# Substitutions in a minibinder against a HicB-like antitoxin

The target is a bacterial HicB-like antitoxin of toxin-antitoxin system domain-containing protein.

Target sequence: MEYVYPAVFEQNSDGSITITYPDLPGCISEGKTLGNAIYMAQNALTQWIEFLLEAKEPVPIPSDIKSIKPLNNQFINLVRTEIRNNRAIRRTVSIPMWLDIKASEAGVSLSKILQDALKEKLGV

Starting binder: SKRRLENLLQQQQNQLEDIEKRIKIKKAEIAAAEDEEEAEEEEAQLETKKKDKEELEAVIKKLKKRLAAQ

Backbone model:
């Protein structure tokens, strides 16, 4: 499930950046550099949305980015997160018998190997 | 989960400490400002940080309540 919110990036006097979300009161994070701040903003958004979903609280509708007026030390950017459904499902696959035997002898987990291969192929 | 709530609470408490420090710094900067335009900009920034602090305090209170209820 994809979530996108406008975030306010505020430059502090020591060079750090504080990130807040107008639509998510109290969702605040900080980064030491711009790159770190973008990363921290995404992590904070992810955790906040996960918290709202677990708590069964409404997820606010994002404001229009154009409606947010930054101060002189601020800029606005959109931040995206994706909440994955980690519930396992069953899939039936077929593999050659000689390969199944070798996997069993090595004690490997077919499920684990399949997941790792899919993540690599999909770049996730 | 209780672990997720505990982690989030700790993070919000850390942010509250940081924002309180930044409010103190901003007040000192306002006291040192000699230019009226600079002072107005710094005061607007201070009000933003005070709002952030109030929002953090409200969230911390909410999280503590949820942890007490399990």
């Amino acid at each position: 499930m994809e979530y996108v919110y406008p975030a306010v990036f505020e430059q502090n006097s020591d060079g750090s950046i504080t990130i807040t979300y107008p639509d998510l009161p109290g969702c605040i994070s900080e980064g030491k550099t711009l790159g770190n701040a973008i990363y921290m903003a995404q992590n904070a958004l992810t955790q906040w949305i996960e918290f709202l979903l677990e708590a069964k609280e409404p997820v606010p509708i994002p404001s229009d980015i154009k409606s947010i007026k930054p101060l002189n030390n601020q800029f606005i950017n959109l931040v995206r997160t994706e909440i994955r459904n980690n519930r396992a499902i069953r899939r039936t696959v077929s593999i050659p018998m000689w390969l199944d035997i070798k996997a069993s002898e090595a004690g490997v987990s077919l499920s684990k190997i399949l997941q790792d291969a899919l993540k690599e192929k999909l770049g996730v | 989960s209780k672990r997720r709530l505990e982690n989030l609470l700790q993070q919000q408490q850390n942010q509250l400490e940081d924002i309180e420090k930044r409010i103190k710094i901003k007040k000192a900067e306002i006291a040192a400002a000699e230019d009226e335009e600079e002072a107005e900009e710094e005061e607007a920034q201070l009000e933003t940080k005070k709002k952030d602090k109030e929002e953090l305090e409200a969230v911390i209170k909410k999280l503590k309540k949820r942890l007490a209820a399990q």

Every structure and outcome here comes from computational prediction, and no affinity has been measured.

## The polar edges and target Q47

The first mutant makes two substitutions in the starting binder, our initial reference: R22Q in helix 1 and Q45K in helix 2. R22 forms salt bridges with target D14 and E30, hydrogen-bonds to S16 and rests against N12, while Q45 hydrogen-bonds to target N73. The pair is predicted to be tolerated, without gain, and the reference stays. Q22 hydrogen-bonds to target D14 and S16, and K45 to target N72. Neutral hydrogen bonds may be adequate replacements for the salt bridges here.

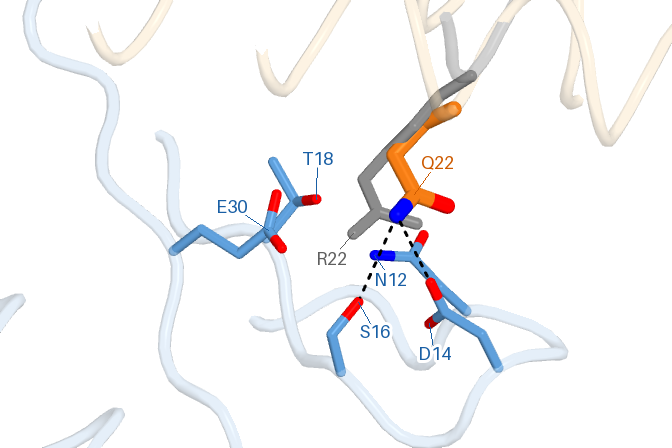
R22Q near target N12, D14, S16 and E30, with the old side chain in gray, the new one in orange and target residues in blue. Throughout, dashed lines are the polar contacts of just the one model drawn; a bond that most other predictions lack is treated as absent in the text.

Q11N shortens a helix 1 side chain that hydrogen-bonds to target Q47. The substitution is predicted to be advantageous, and this mutant becomes the reference. N11 keeps the bond, and binder V59 gains contact with target G26. The shorter amide may hold the same partner with less flexibility to lose, or let the helices settle more closely.

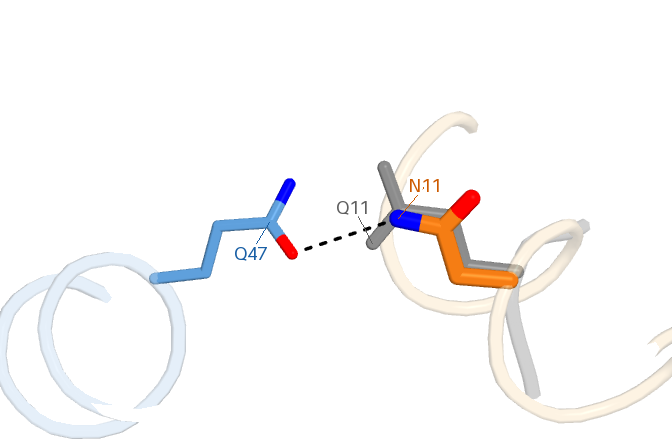
Q11N beside target Q47.

N11Y replaces that amide, the partner of target Q47, with a large aromatic ring. It is predicted to be strongly damaging. Y11 hydrogen-bonds to the backbone of target I28 instead. Binder L8 loses target W48, binder Q15 loses target S29, and binder E55 loses its bond to the target G26 backbone. Such scattered losses suggest that the ring displaces both helices.

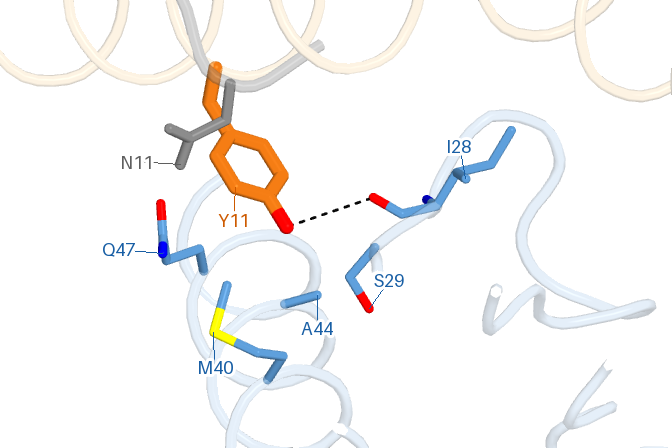
N11Y among target I28, S29, M40, A44 and Q47.

The next mutant removes two charges with D18T and K62Q. D18, in helix 1, lies near the similarly charged target E30, and K62, in helix 2, forms a salt bridge with target E57. The predicted effect is neutral, so neither is kept. T18 only grazes target E30, as Q62 does target F51. Relieving a repulsion may offset losing an attraction, or both may matter little.

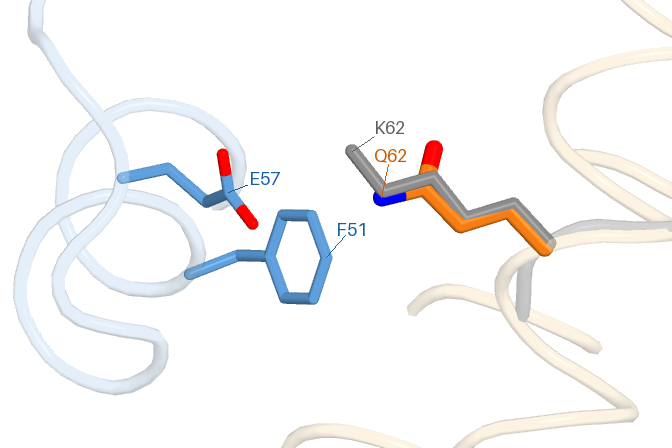
K62Q near target F51 and E57.

## Around target I28, W48 and E10

N11D and L56S together alter the hydrogen-bond partner of target Q47 and the helix 2 leucine lying against target I28. This combination is predicted to be damaging. Both new side chains make only marginal contact, and binder R4 and L8 lose their packing with target E50 and W48, respectively. Aspartate lacks the amide's hydrogen-bond donor and serine lacks leucine's nonpolar bulk, so either could be responsible.

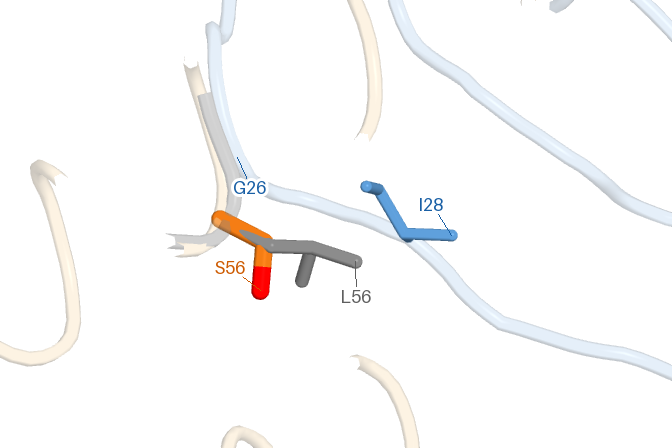
L56S beside target G26 and I28.

A44W and V59M enlarge two helix 2 residues: A44 touches target L71, and V59 sits against target G26 and W48. The mutant is predicted to be damaging. W44 still meets target L71, while M59 contacts target W48 and F51. Binder L8 loses target W48, and binder K49 loses its bond to target N12. Methionine may crowd the aromatic patch, though the tryptophan's effect cannot be separated out.

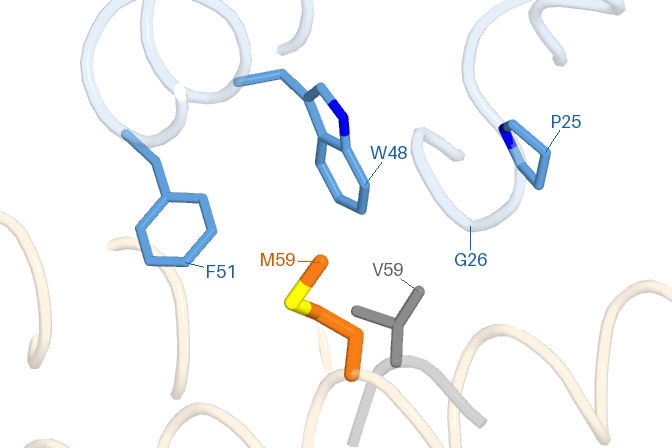
V59M among target P25, G26, W48 and F51.

T48V and K49R change neighbors in helix 2. T48 lies at the fringe of target E10, L71 and Q74, while K49 forms a salt bridge with target E10 and a hydrogen bond with N12. Together they are predicted to be damaging. V48 remains peripheral. R49 keeps the salt bridge but exchanges target N12 for T18, and binder V59 loses target G26. A small shift of the helix is plausible, but the contacts do not identify a cause.

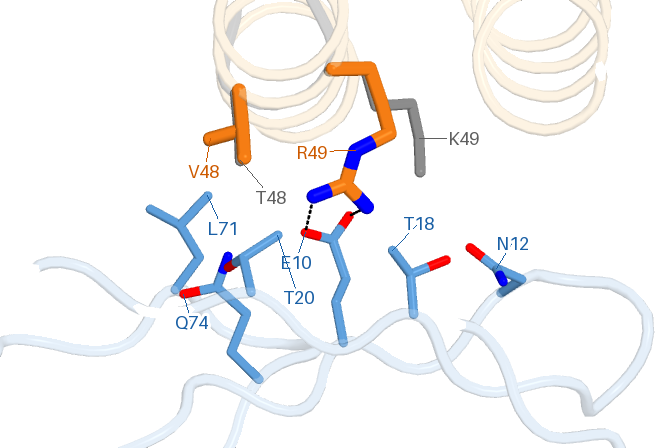
K49R and T48V near target E10, N12, T18, L71 and Q74.

T48N alone puts an amide at that fringe position beside target E10, L71 and Q74. It is predicted to be tolerated, leaving the reference unchanged. N48 hydrogen-bonds to target E10 and leans on L71, but binder E55 loses its bond to the target G26 backbone. The gain and loss may cancel.

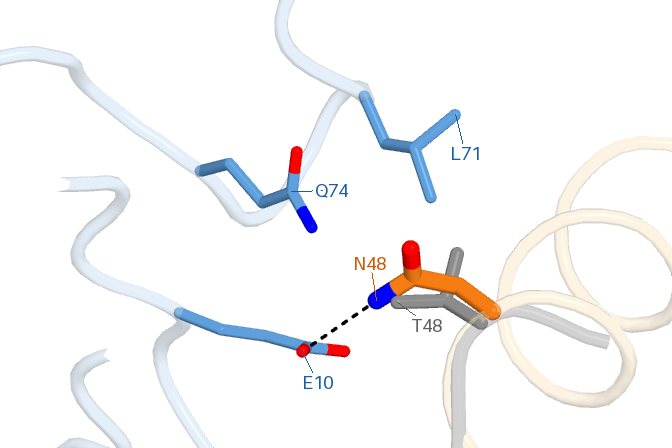
T48N beside target E10, L71 and Q74.

## Across the target strands and F51

In helix 1, D18Y is paired with R22Q. D18 sits near the negative charge of target E30, and R22 engages target N12, D14, S16 and E30. The prediction is essentially unchanged, and neither substitution is carried forward. Y18 hydrogen-bonds to target N12, S16 and T18 and lies against E30, while Q22 retains target N12 and D14. The new network may merely replace what arginine supplies.

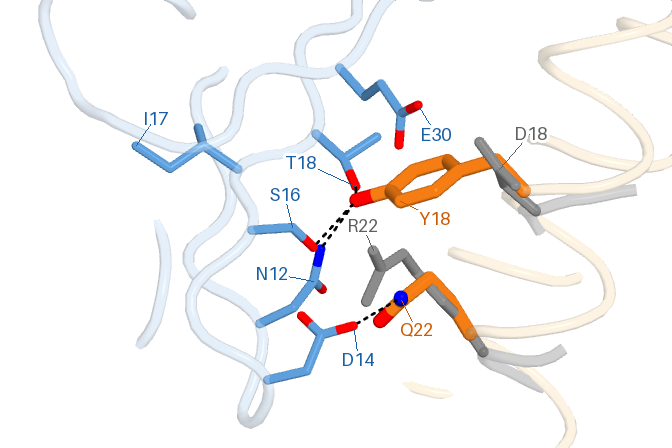
R22Q and D18Y near target N12, D14, S16, T18 and E30.

L56H puts a polar ring in place of the leucine covering target I28. The effect is predicted to be severely damaging. H56 still meets target I28, and binder Q15 gains a bond to that residue's backbone, but binder N11 loses its bond to target Q47. The packing of binder R4 and L8 with target E50 and W48 also goes. Leucine's shape and nonpolar character probably help seat the whole binder.

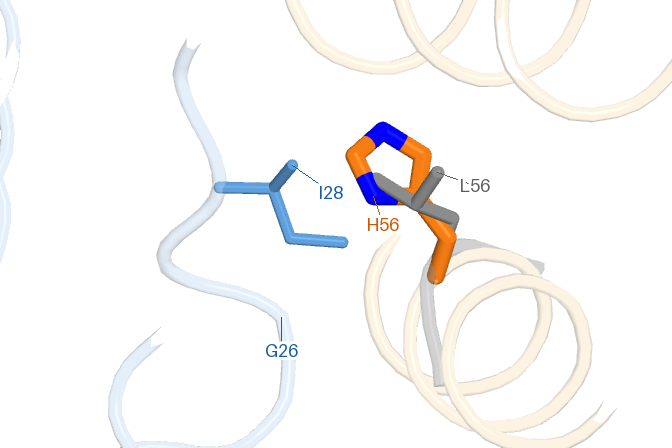
L56H beside target G26 and I28.

K49H replaces the helix 2 lysine that pairs with target E10 and hydrogen-bonds to N12. This is predicted to be tolerated, though it is not adopted. H49 hardly reaches either partner, which suggests that those polar interactions contribute little net benefit.

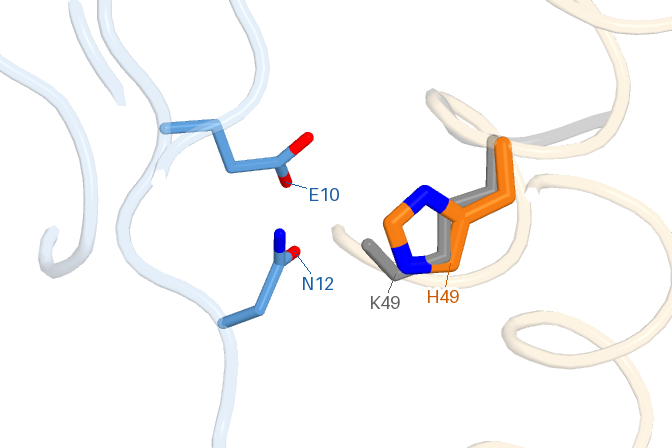
K49H near target E10 and N12.

Near the end of helix 2, R66V shortens a side chain resting against target F51 and A55. The predicted outcome is neutral, and the reference keeps arginine. V66 has no consistent contact with the target, so this outer part of the patch appears dispensable.

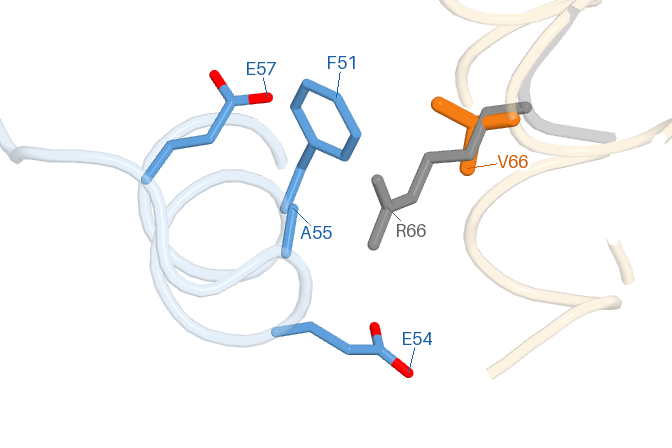
R66V near target F51, E54, A55 and E57.

## Target I28 and the P25–G26 loop

Q15L and L56N exchange polar and nonpolar character across the two helices. Q15 lies against target I28 and S29, and L56 also contacts I28. The exchange is predicted to be damaging. L15 preserves its predecessor's contacts, but N56 scarcely reaches target G26 and I28, and binder N11 loses its bond to target Q47. Given the earlier mutants at position 56, losing that leucine is the likelier cause.

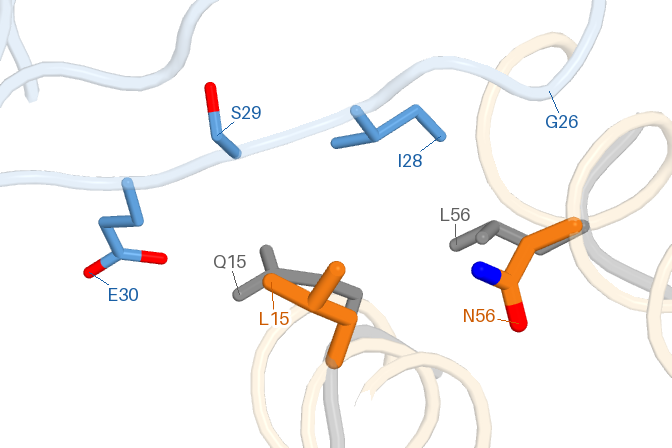
Q15L and L56N around target G26, I28, S29 and E30.

N11E and L56F place a longer, acidic residue at the hydrogen bond to target Q47 and an aromatic one at the contact with target I28. They are predicted to be highly damaging. E11 loses the bond. F56 meets target G26 and I28, but binder Q15 and D52 lose contact with target S29 and I28, respectively. Phenylalanine may be too bulky despite being nonpolar, although glutamate could also account for the result.

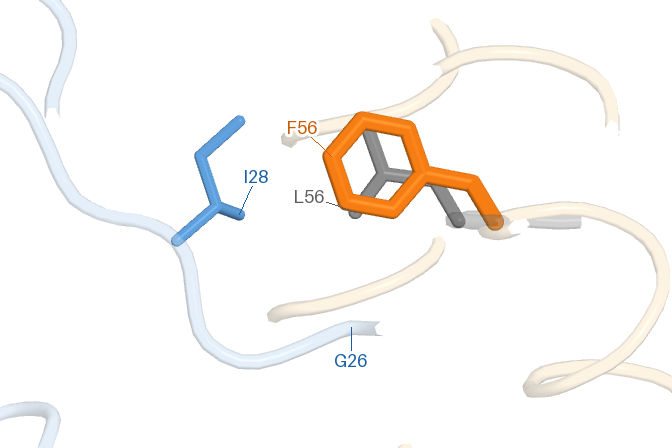
L56F beside target G26 and I28.

E55F replaces a helix 2 glutamate that rests on target P25 and hydrogen-bonds to the backbone of target G26. It is predicted to be strongly damaging. The mutant cannot be placed reliably on the target, so there are no new contacts to interpret. T48N loses the same hydrogen bond without penalty, which hints that the ring's bulk or the missing charge is the greater problem.

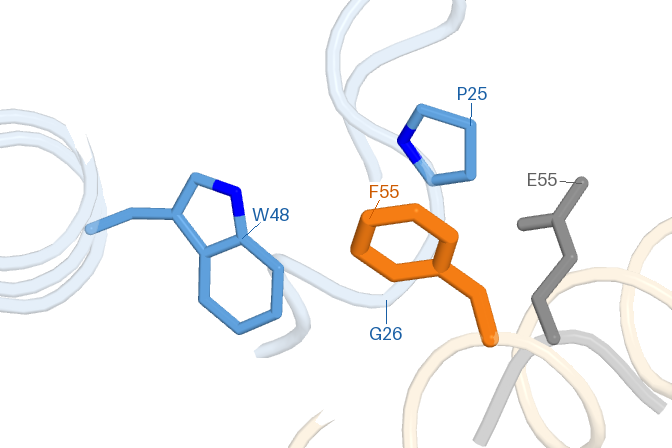
E55F near target P25, G26 and W48.

## Target E30, F51 and the surface near T20

R22H and L63V act at opposite ends of the interface. R22 forms salt bridges with target D14 and E30 and contacts N12 and S16, while L63, in helix 2, lies against target F51. The pair is predicted to be advantageous and joins Q11N in the reference. H22 both touches and hydrogen-bonds to target N12 and E30, binder K21 takes up a salt bridge with target D14, and V63 retains target F51. Some contacts go, including the bond from binder Q12 to the target G26 backbone. The compact ring may suit this polar patch, but neither substitution is tested alone.

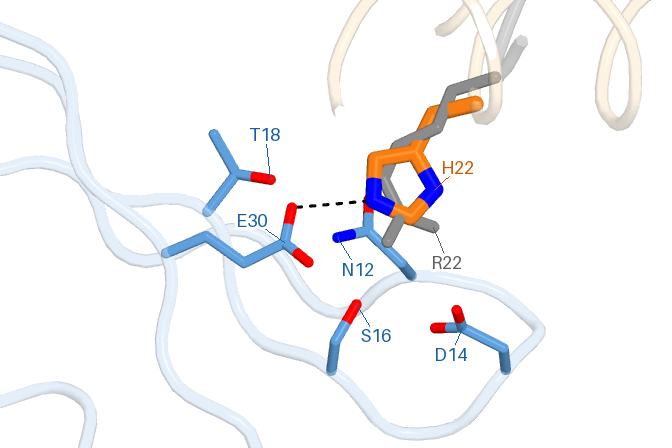
R22H among target N12, D14, S16, T18 and E30.

E41K and D52Y remove two acids from helix 2. E41 hydrogen-bonds to target N72, and D52 sits close to the like charge of target E10. The mutant is predicted to be tolerated and does not replace the reference. Y52 hydrogen-bonds to target E10, T20 and Q74 and lies across T18 and T20, while K41 nearly loses target N72. A gain at one site may be spent at the other.

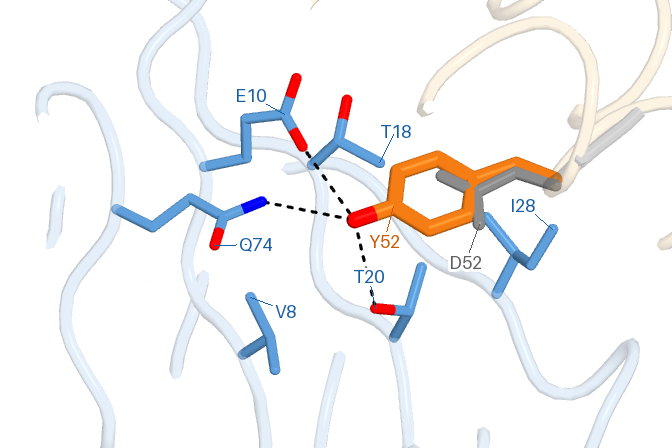
D52Y near target E10, T18, T20 and Q74.

## The whole interface

The best design carries Q11N, R22H and L63V. Together they are predicted to be strongly advantageous over the start, and the interface is modelled with confidence.

Final binder: SKRRLENLLQNQQNQLEDIEKHIKIKKAEIAAAEDEEEAEEEEAQLETKKKDKEELEAVIKKVKKRLAAQ

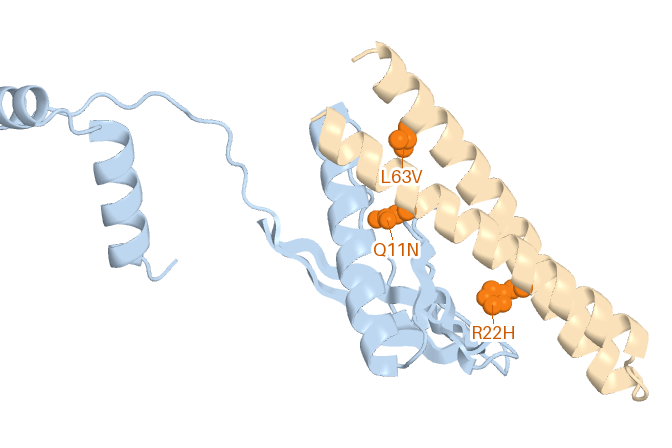
The final complex, with the target in pale blue, the binder in pale orange and side chains that differ from the start as orange spheres.

The predictions favor a closely fitted center: a short amide at binder position 11 for target Q47, leucine at 56 against target I28, and glutamate rather than phenylalanine at 55 beside target P25. Next to these, aliphatic binder residues L5, L8, V59 and V63 cover the patch formed by target W48 and F51. At the polar end, histidine at 22 is favored in combination with V63, meeting target N12 and E30 while binder K21 pairs with target D14.

Binder positions 18, 41, 45, 48, 49, 52, 62 and 66 each accept at least one substitution, alone or in a pair, and extra hydrogen bonds there bring no clear predicted gain. The predictions most clearly disfavor tyrosine at 11, phenylalanine at 55 and histidine at 56. They also argue against acids at 11, other replacements for L56, added bulk at 44 and 59, and V48 with R49, although that evidence comes only from paired substitutions.